# Designing a minibinder against a bS18 acetyltransferase

The starting design is an 84-residue helical minibinder that rests its third and fourth helices against the [ribosomal protein bS18]-alanine N-acetyltransferase of an unclassified *Candidatus* Arthromitus. All structures and binding effects here, however plausible, are computed rather than measured.

Target sequence: MIDFKKIHVKKSNSSHINSIYLISKSNIKNSWSIESFNDDFNNIFSEYFSLMYENKIIGFISIWVIIDEVTITNISIHNEYKGIGLSNYLMDYLINNYDNYTILLEVRESNKIAINLYKKFKFKEIGRRNNYYKFPSEDAIIMKKF

Starting design: SILEAIERAMEKAEADGNFALYDKFAEIYDLIAPGIANFDSFSPEKKRKFEIAIKHLGLALGLPNPDAQLKAVEKIIDYVKRNQ

Backbone model:
Amino acid sequence: MIDFKKIHVKKSNSSHINSIYLISKSNIKNSWSIESFNDDFNNIFSEYFSLMYENKIIGFISIWVIIDEVTITNISIHNEYKGIGLSNYLMDYLINNYDNYTILLEVRESNKIAINLYKKFKFKEIGRRNNYYKFPSEDAIIMKKF
Amino acid sequence: SILEAIERAMEKAEADGNFALYDKFAEIYDLIAPGIANFDSFSPEKKRKFEIAIKHLGLALGLPNPDAQLKAVEKIIDYVKRNQ
Repeated sequence: MIDFKKIHVKKSNSSHINSIYLISKSNIKNSWSIESFNDDFNNIFSEYFSLMYENKIIGFISIWVIIDEVTITNISIHNEYKGIGLSNYLMDYLINNYDNYTILLEVRESNKIAINLYKKFKFKEIGRRNNYYKFPSEDAIIMKKF
Repeated sequence: SILEAIERAMEKAEADGNFALYDKFAEIYDLIAPGIANFDSFSPEKKRKFEIAIKHLGLALGLPNPDAQLKAVEKIIDYVKRNQ
């Protein structure tokens, strides 16, 4: 049973990257390699935030911040902790800390659960990129929060 | 200068056969070159927005991953276009 009082979001450090990689790999086909996560973590535009249950990393969100726009690059919850709304903690943290930014993302058209989550947080579909995703090939829906 | 840095980045992109990146560098070059020439005539707000764009472009040119460069430059192009 999850004690929700022990859940918090914190800025990721380099020691979190292996756990972030493993969470992403377990959830996403063709997820980023460990090398790609390390490169992106050190990218001057990137910010990473870990969802913590006590000292255990149970999820993360990664973003790029360029000028006046935030792009969500990755969001994932550990498989054993899915289905109880924990992604809301990451989304609330992002929106509260970047309230003066427009926020953008791409999502697989078939990922209706994520699309509905984003709509709950006031994102709207603004476009589509044909065959943006690979393995399998699939359109991306572009969503924006104004 | 930022224009010389873009020219070097274009040479590398061409040598690598990365024509998508080359084209985006050419696009941002053409967008900012008139602004550099006319910077002193800008309003204070336009100067601030232009300087922010140039700063972020310099940061993007320093990215080691060309796919990351492409995505960052695309965002900066969009910003410059929204702000003239």

Binder L59, A60, L63 and A72 surround target F45, while I52, H56 and Y79 meet target I67. Binder A68 and K71 lie against target W64, K75 touches target I66, and R82 forms salt bridges with target D68 and E69. Each candidate changes the binder and is compared with the working design, the best so far.

## Around target F45 and I67

Could L63I/Y79F weaken the interaction with the target? Yes, it likely weakens it greatly, and no reliable pose emerges. Isoleucine branches closer to the backbone than the leucine touching target F45, while phenylalanine removes a hydroxyl near target D68. Either change could be responsible.

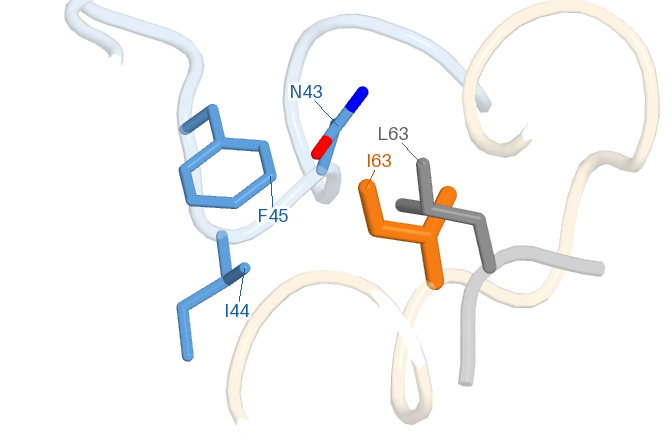
L63I beside target N43, I44 and F45, with the old side chain gray, the new one orange and target residues blue. These views use one predicted model apiece and draw its polar contacts as dashes; the text follows the consensus of the predictions, so the two can differ.

Is H56N/K71I harmful or helpful? Very harmful, the prediction suggests. H56 lies against target F45, I66 and I67 and hydrogen-bonds to the I67 backbone. Asparagine offers less surface there, and isoleucine shortens the side chain facing target W64. With no dependable pose, these explanations remain guesses.

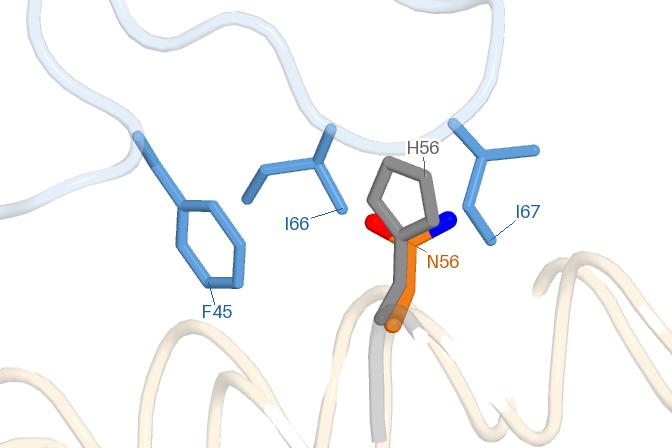
H56N beside target F45, I66 and I67.

Y79W/R82K: good idea or bad idea for binding? Neither, really; predicted binding holds steady. Tryptophan keeps the contact with target I67, reaches target E69 and hydrogen-bonds to target D68. Lysine still pairs with E69 but loses arginine's bridge to D68, so gains and losses may cancel.

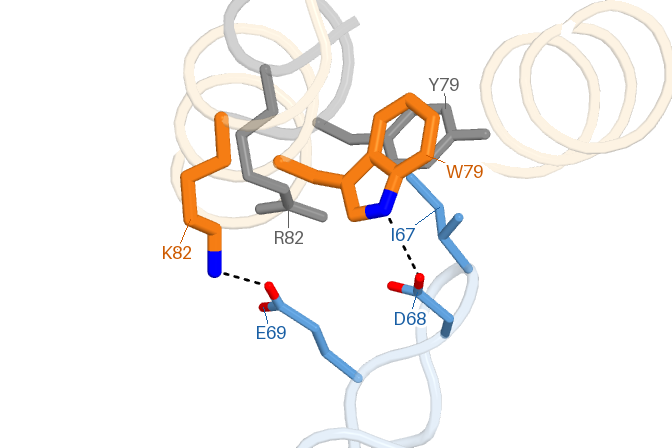
Y79W/R82K beside target I67, D68 and E69.

Suppose A60V/L63I were introduced. What would happen to binding? It would probably weaken sharply, leaving the binder without a convincing placement. Both positions touch target F45, and branching next to the backbone may crowd its ring. L63I has now appeared in two poor candidates, though never alone.

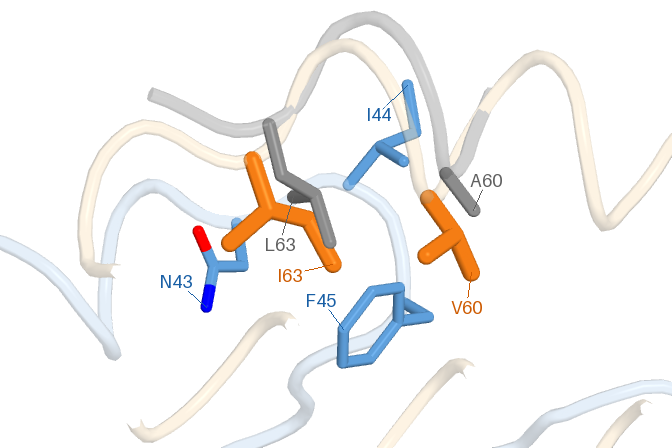
A60V/L63I beside target N43, I44 and F45.

With L59K/L63P, would the binder hold the target more firmly? No, far less firmly in the prediction, which settles on no clear pose. Lysine brings a charge to where leucine covers hydrophobic target I44 and F45, and proline constrains the loop after helix 3. The starting design remains the working design.

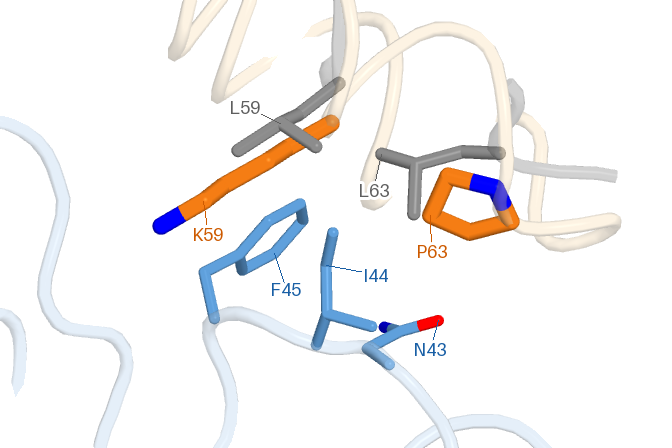
L59K/L63P beside target N43, I44 and F45.

Could I52L/H56F weaken the interaction? Unlikely; it should strengthen it. Leucine keeps the contact with target I67, and phenylalanine covers the same residues as histidine, minus the backbone hydrogen bond. Binder K75 also gains a salt bridge to target E69. Which change helps is unclear, but both enter the working design.

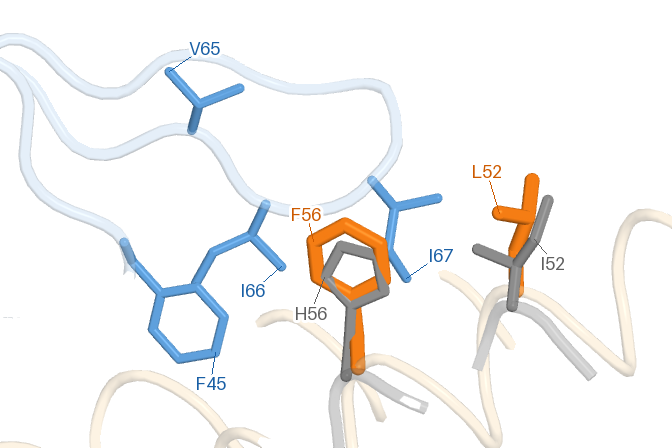
I52L/H56F beside target F45, V65, I66 and I67.

## The hydrophobic patch and its polar edges

Is L52I/R82L harmful or helpful? Severely harmful, it appears from the prediction, with no trustworthy pose. Position 52 returns to isoleucine, which the starting design accommodates against target I67. That casts more suspicion on R82L, since leucine cannot form salt bridges with target D68 and E69.

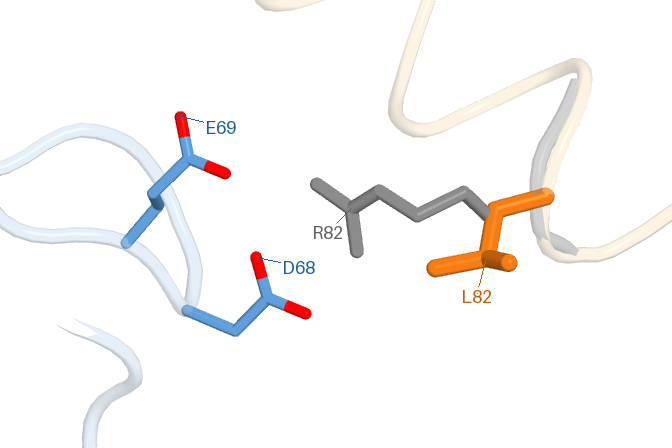
R82L, laid onto the earlier pose, beside target D68 and E69.

L59Q/K71H: good idea or bad? Bad idea; predicted binding drops steeply and the pose becomes uncertain. Glutamine puts a polar amide against target F45, while histidine replaces the long, flexible lysine lying on target W64. Either could spoil the packing.

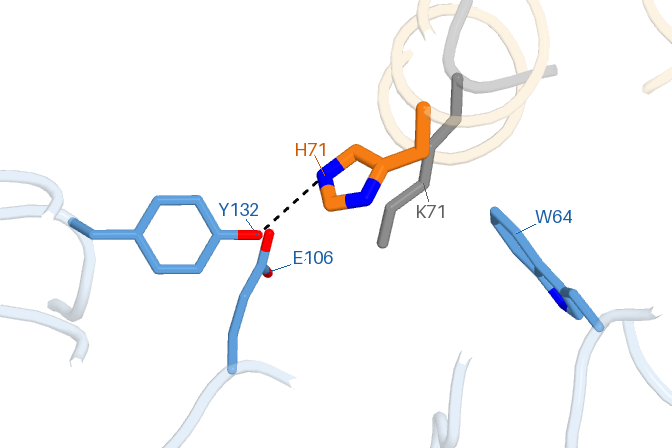
K71H beside target W64, E106 and Y132.

Suppose F56M/I76F were introduced. How would binding respond? It would probably weaken greatly. Methionine preserves the contacts at 56, and phenylalanine fills in against target F45, I66 and I67, where I76 only grazes the latter two. Yet binder L63 leaves target F45, A68 leaves target W64, and K75 loses target E69. Extra central bulk may be prying the edges away.

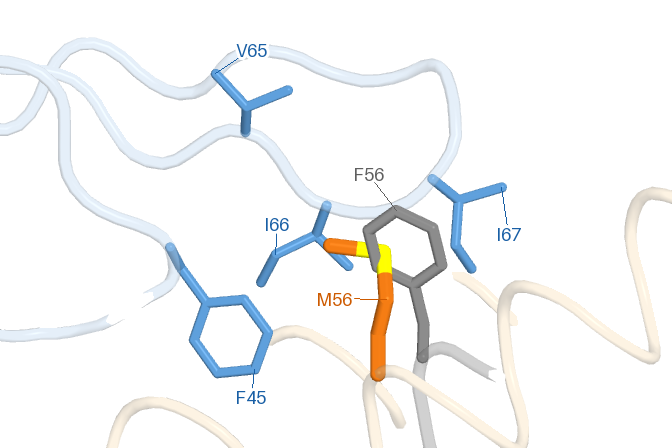
F56M beside target F45, V65, I66 and I67.

With L52Y, would the binder grip more firmly? No, it is expected to grip far less firmly, with no credible pose. This lone change implicates position 52 directly. Leucine and isoleucine both fit against target I67, so tyrosine's rigid, hydroxyl-tipped ring may be too large or too polar.

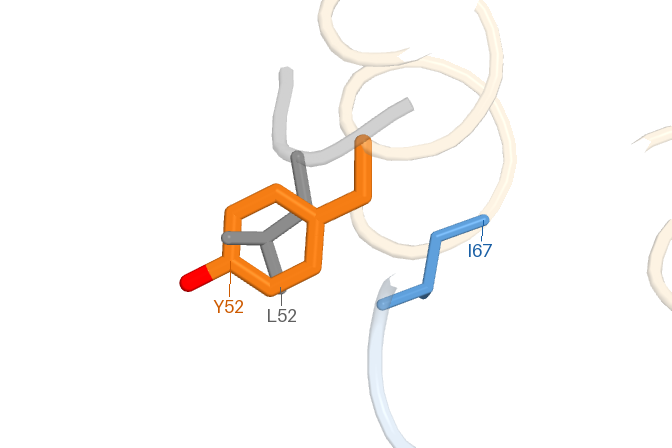
L52Y beside target I67.

Could A68Q/Y79W weaken the interaction? Unlikely; it should strengthen it. Glutamine keeps alanine's contact with target W64 and reaches out to hydrogen-bond with target N43. Tryptophan again bonds to target D68. Binder K75 switches from target E69 to E106, and D78 pairs with target R129, although R82 loses target D68. Y79W was neutral alongside R82K, so credit is hard to divide. Both changes join the working design.

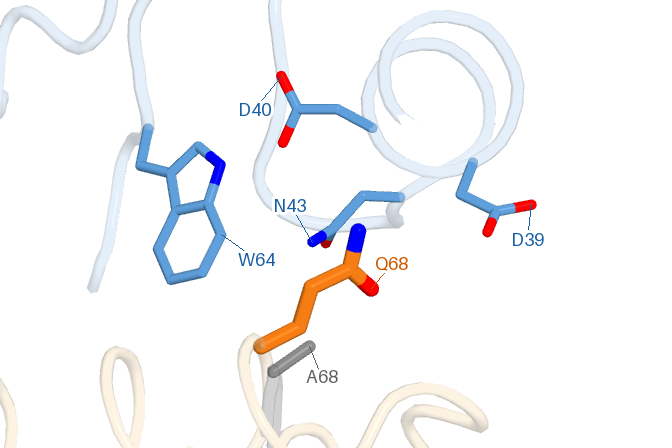
A68Q beside target D39, D40, N43 and W64.

Is L59M harmful or helpful? Neither, as far as the prediction shows. Methionine keeps target F45 covered and also touches target I44, while binder Q68 loses its bond to target N43. A flexible hydrophobic chain seems an adequate substitute here, but the working design keeps leucine.

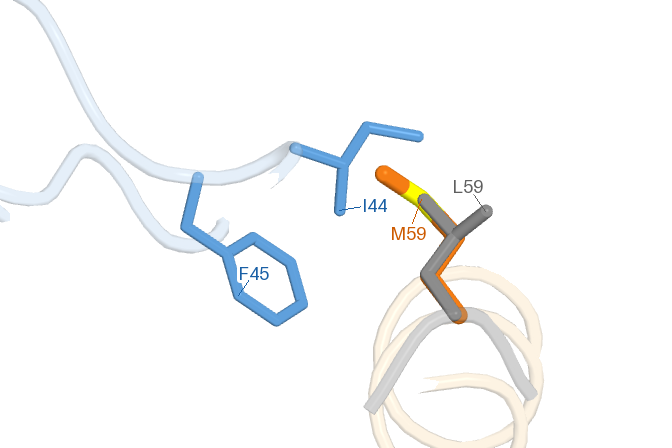
L59M beside target I44 and F45.

L52F/R82F: good idea or bad? Bad idea; computed binding falls drastically, and no placement is reliable. Phenylalanine at 52 brings a ring to target I67, as the unfavorable tyrosine did. At 82 it removes the charge that pairs with target E69. Either could account for the loss.

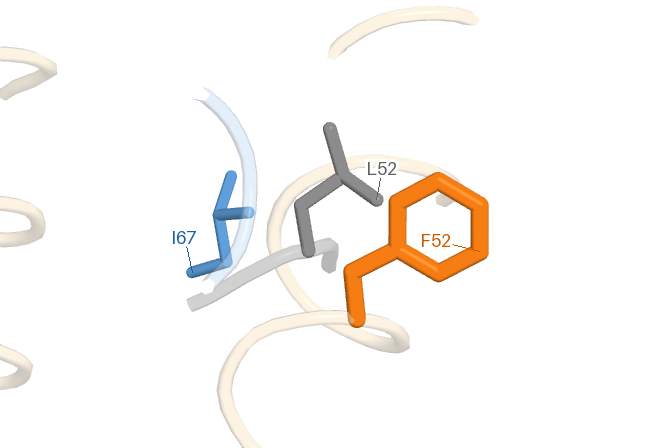
L52F beside target I67.

Suppose A60Y/Q68K were introduced. What would happen? Binding would probably weaken. Lysine gains a salt bridge to target D39, but the pose shifts: tyrosine meets target I44 instead of F45, and binder F56 and L59 also lose F45. The bulky ring plausibly displaces the binder, at a cost the new salt bridge cannot repay.

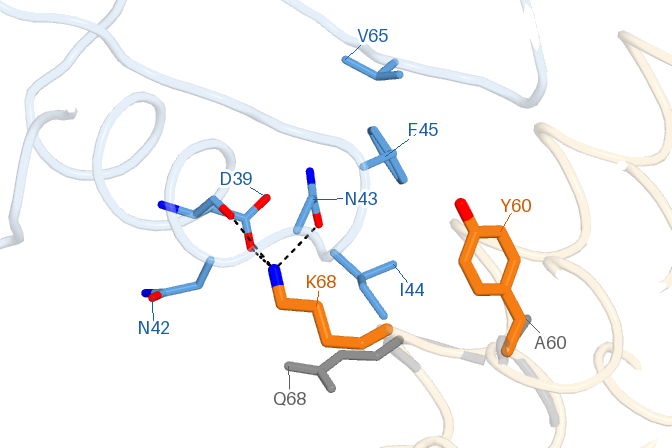
A60Y/Q68K beside target D39, N42, N43, I44, F45 and V65, with the old binder laid onto the new pose.

With F56V/L59G, would the binder hold on more firmly? No, less firmly, according to the prediction. Valine no longer reaches target I67, and glycine merely brushes the loop that leucine covered. Binder L63 also loses target F45, and Q68 loses target W64. New contacts elsewhere apparently cannot offset the thinner packing.

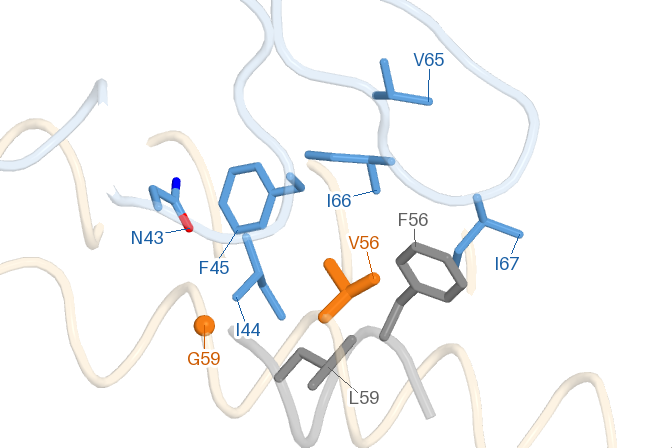
F56V/L59G beside target N43, I44, F45, V65, I66 and I67.

## Along target I66 to E69

Could F56H weaken the interaction? Unlikely; it should strengthen it. Histidine covers target F45, I66 and I67 as phenylalanine does, and restores the hydrogen bond to the I67 backbone. Binder A53 and I76 close in on I67, and K49 pairs with target D68. H56 enters the working design. In hindsight, the gain from I52L/H56F probably came from leucine, though the surrounding sequence differed.

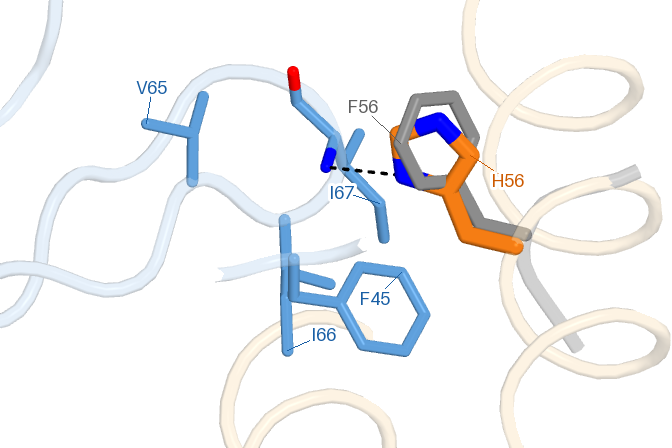
F56H beside target F45, V65, I66 and I67.

Is W79L harmful or helpful? Very harmful, by prediction. Leucine still touches target I67 and E69, and adds target I66, but cannot hydrogen-bond to target D68. Binder A53 and I76 also lose I67. Tryptophan's broad ring and its NH group may together keep this end seated.

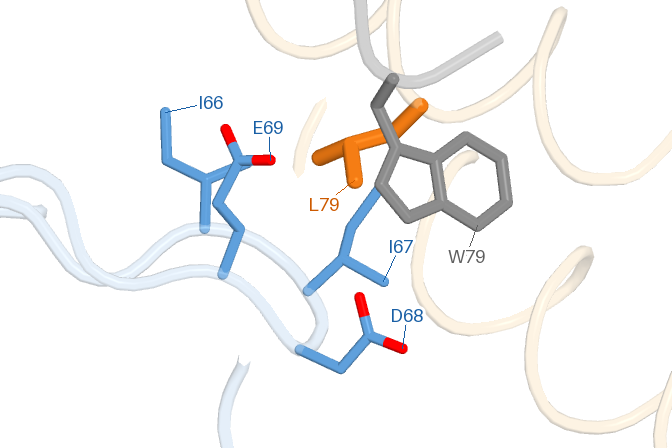
W79L beside target I66, I67, D68 and E69.

K49R: good idea or bad? Neither, really; modelled binding stays level. Arginine forms the same salt bridge with target D68, suggesting that either positive side chain serves. The working design retains lysine.

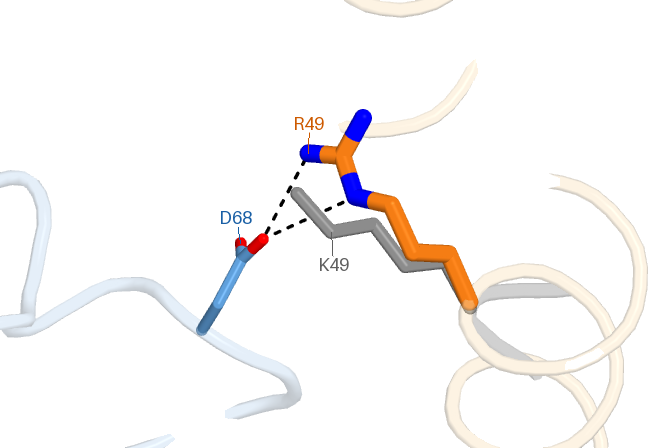
K49R beside target D68.

Suppose H56I/I76W were introduced. What would become of binding? It would probably weaken severely, with no well-defined pose. Isoleucine cannot make histidine's bond to the target I67 backbone, and tryptophan adds bulk against target I66 and I67. Crowding at 76 is plausible, but untested on its own.

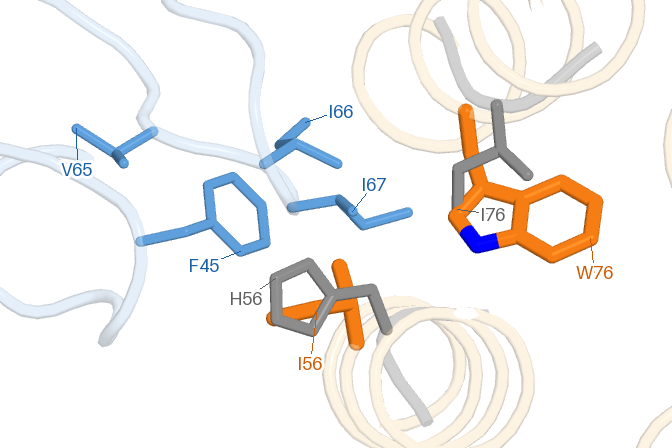
H56I/I76W beside target F45, V65, I66 and I67.

## What the target asks of a binder

The best design carries I52L/A68Q/Y79W, with its original H56 restored. It is predicted to bind far better than the start, through a confidently modelled interface.

Final design: SILEAIERAMEKAEADGNFALYDKFAEIYDLIAPGIANFDSFSPEKKRKFELAIKHLGLALGLPNPDQQLKAVEKIIDWVKRNQ

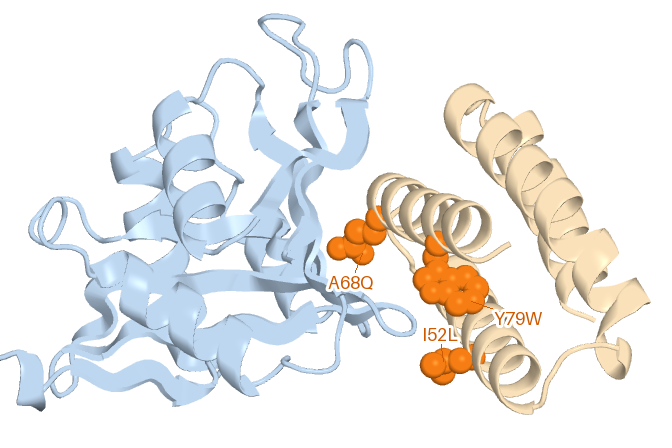
The final complex, with the target pale blue, the binder pale orange and side chains that differ from the start as orange spheres.

The predictions favor close hydrophobic packing around target F45, I66 and I67. On the binder, that means leucine at 52, leucine or methionine at 59, and retention of A60, L63 and I76. Histidine at 56 and tryptophan at 79 each combine a packing ring with a hydrogen bond, to the target I67 backbone and target D68 respectively.

Around the edges, the favored design has glutamine at 68, finally modelled against target N43 and bonded to the target D39 backbone, and K71 on target W64. Its charges are complementary: lysine or arginine at 49 for target D68, K75 for target E106, D78 for target R129, and R82 for target E69.

The clearest changes to avoid are tyrosine at 52 and leucine at 79. Evidence from paired changes also argues against enlarging 60 or 76, putting polar residues or glycine at 59, replacing L63 or K71, and removing the positive charge at 82.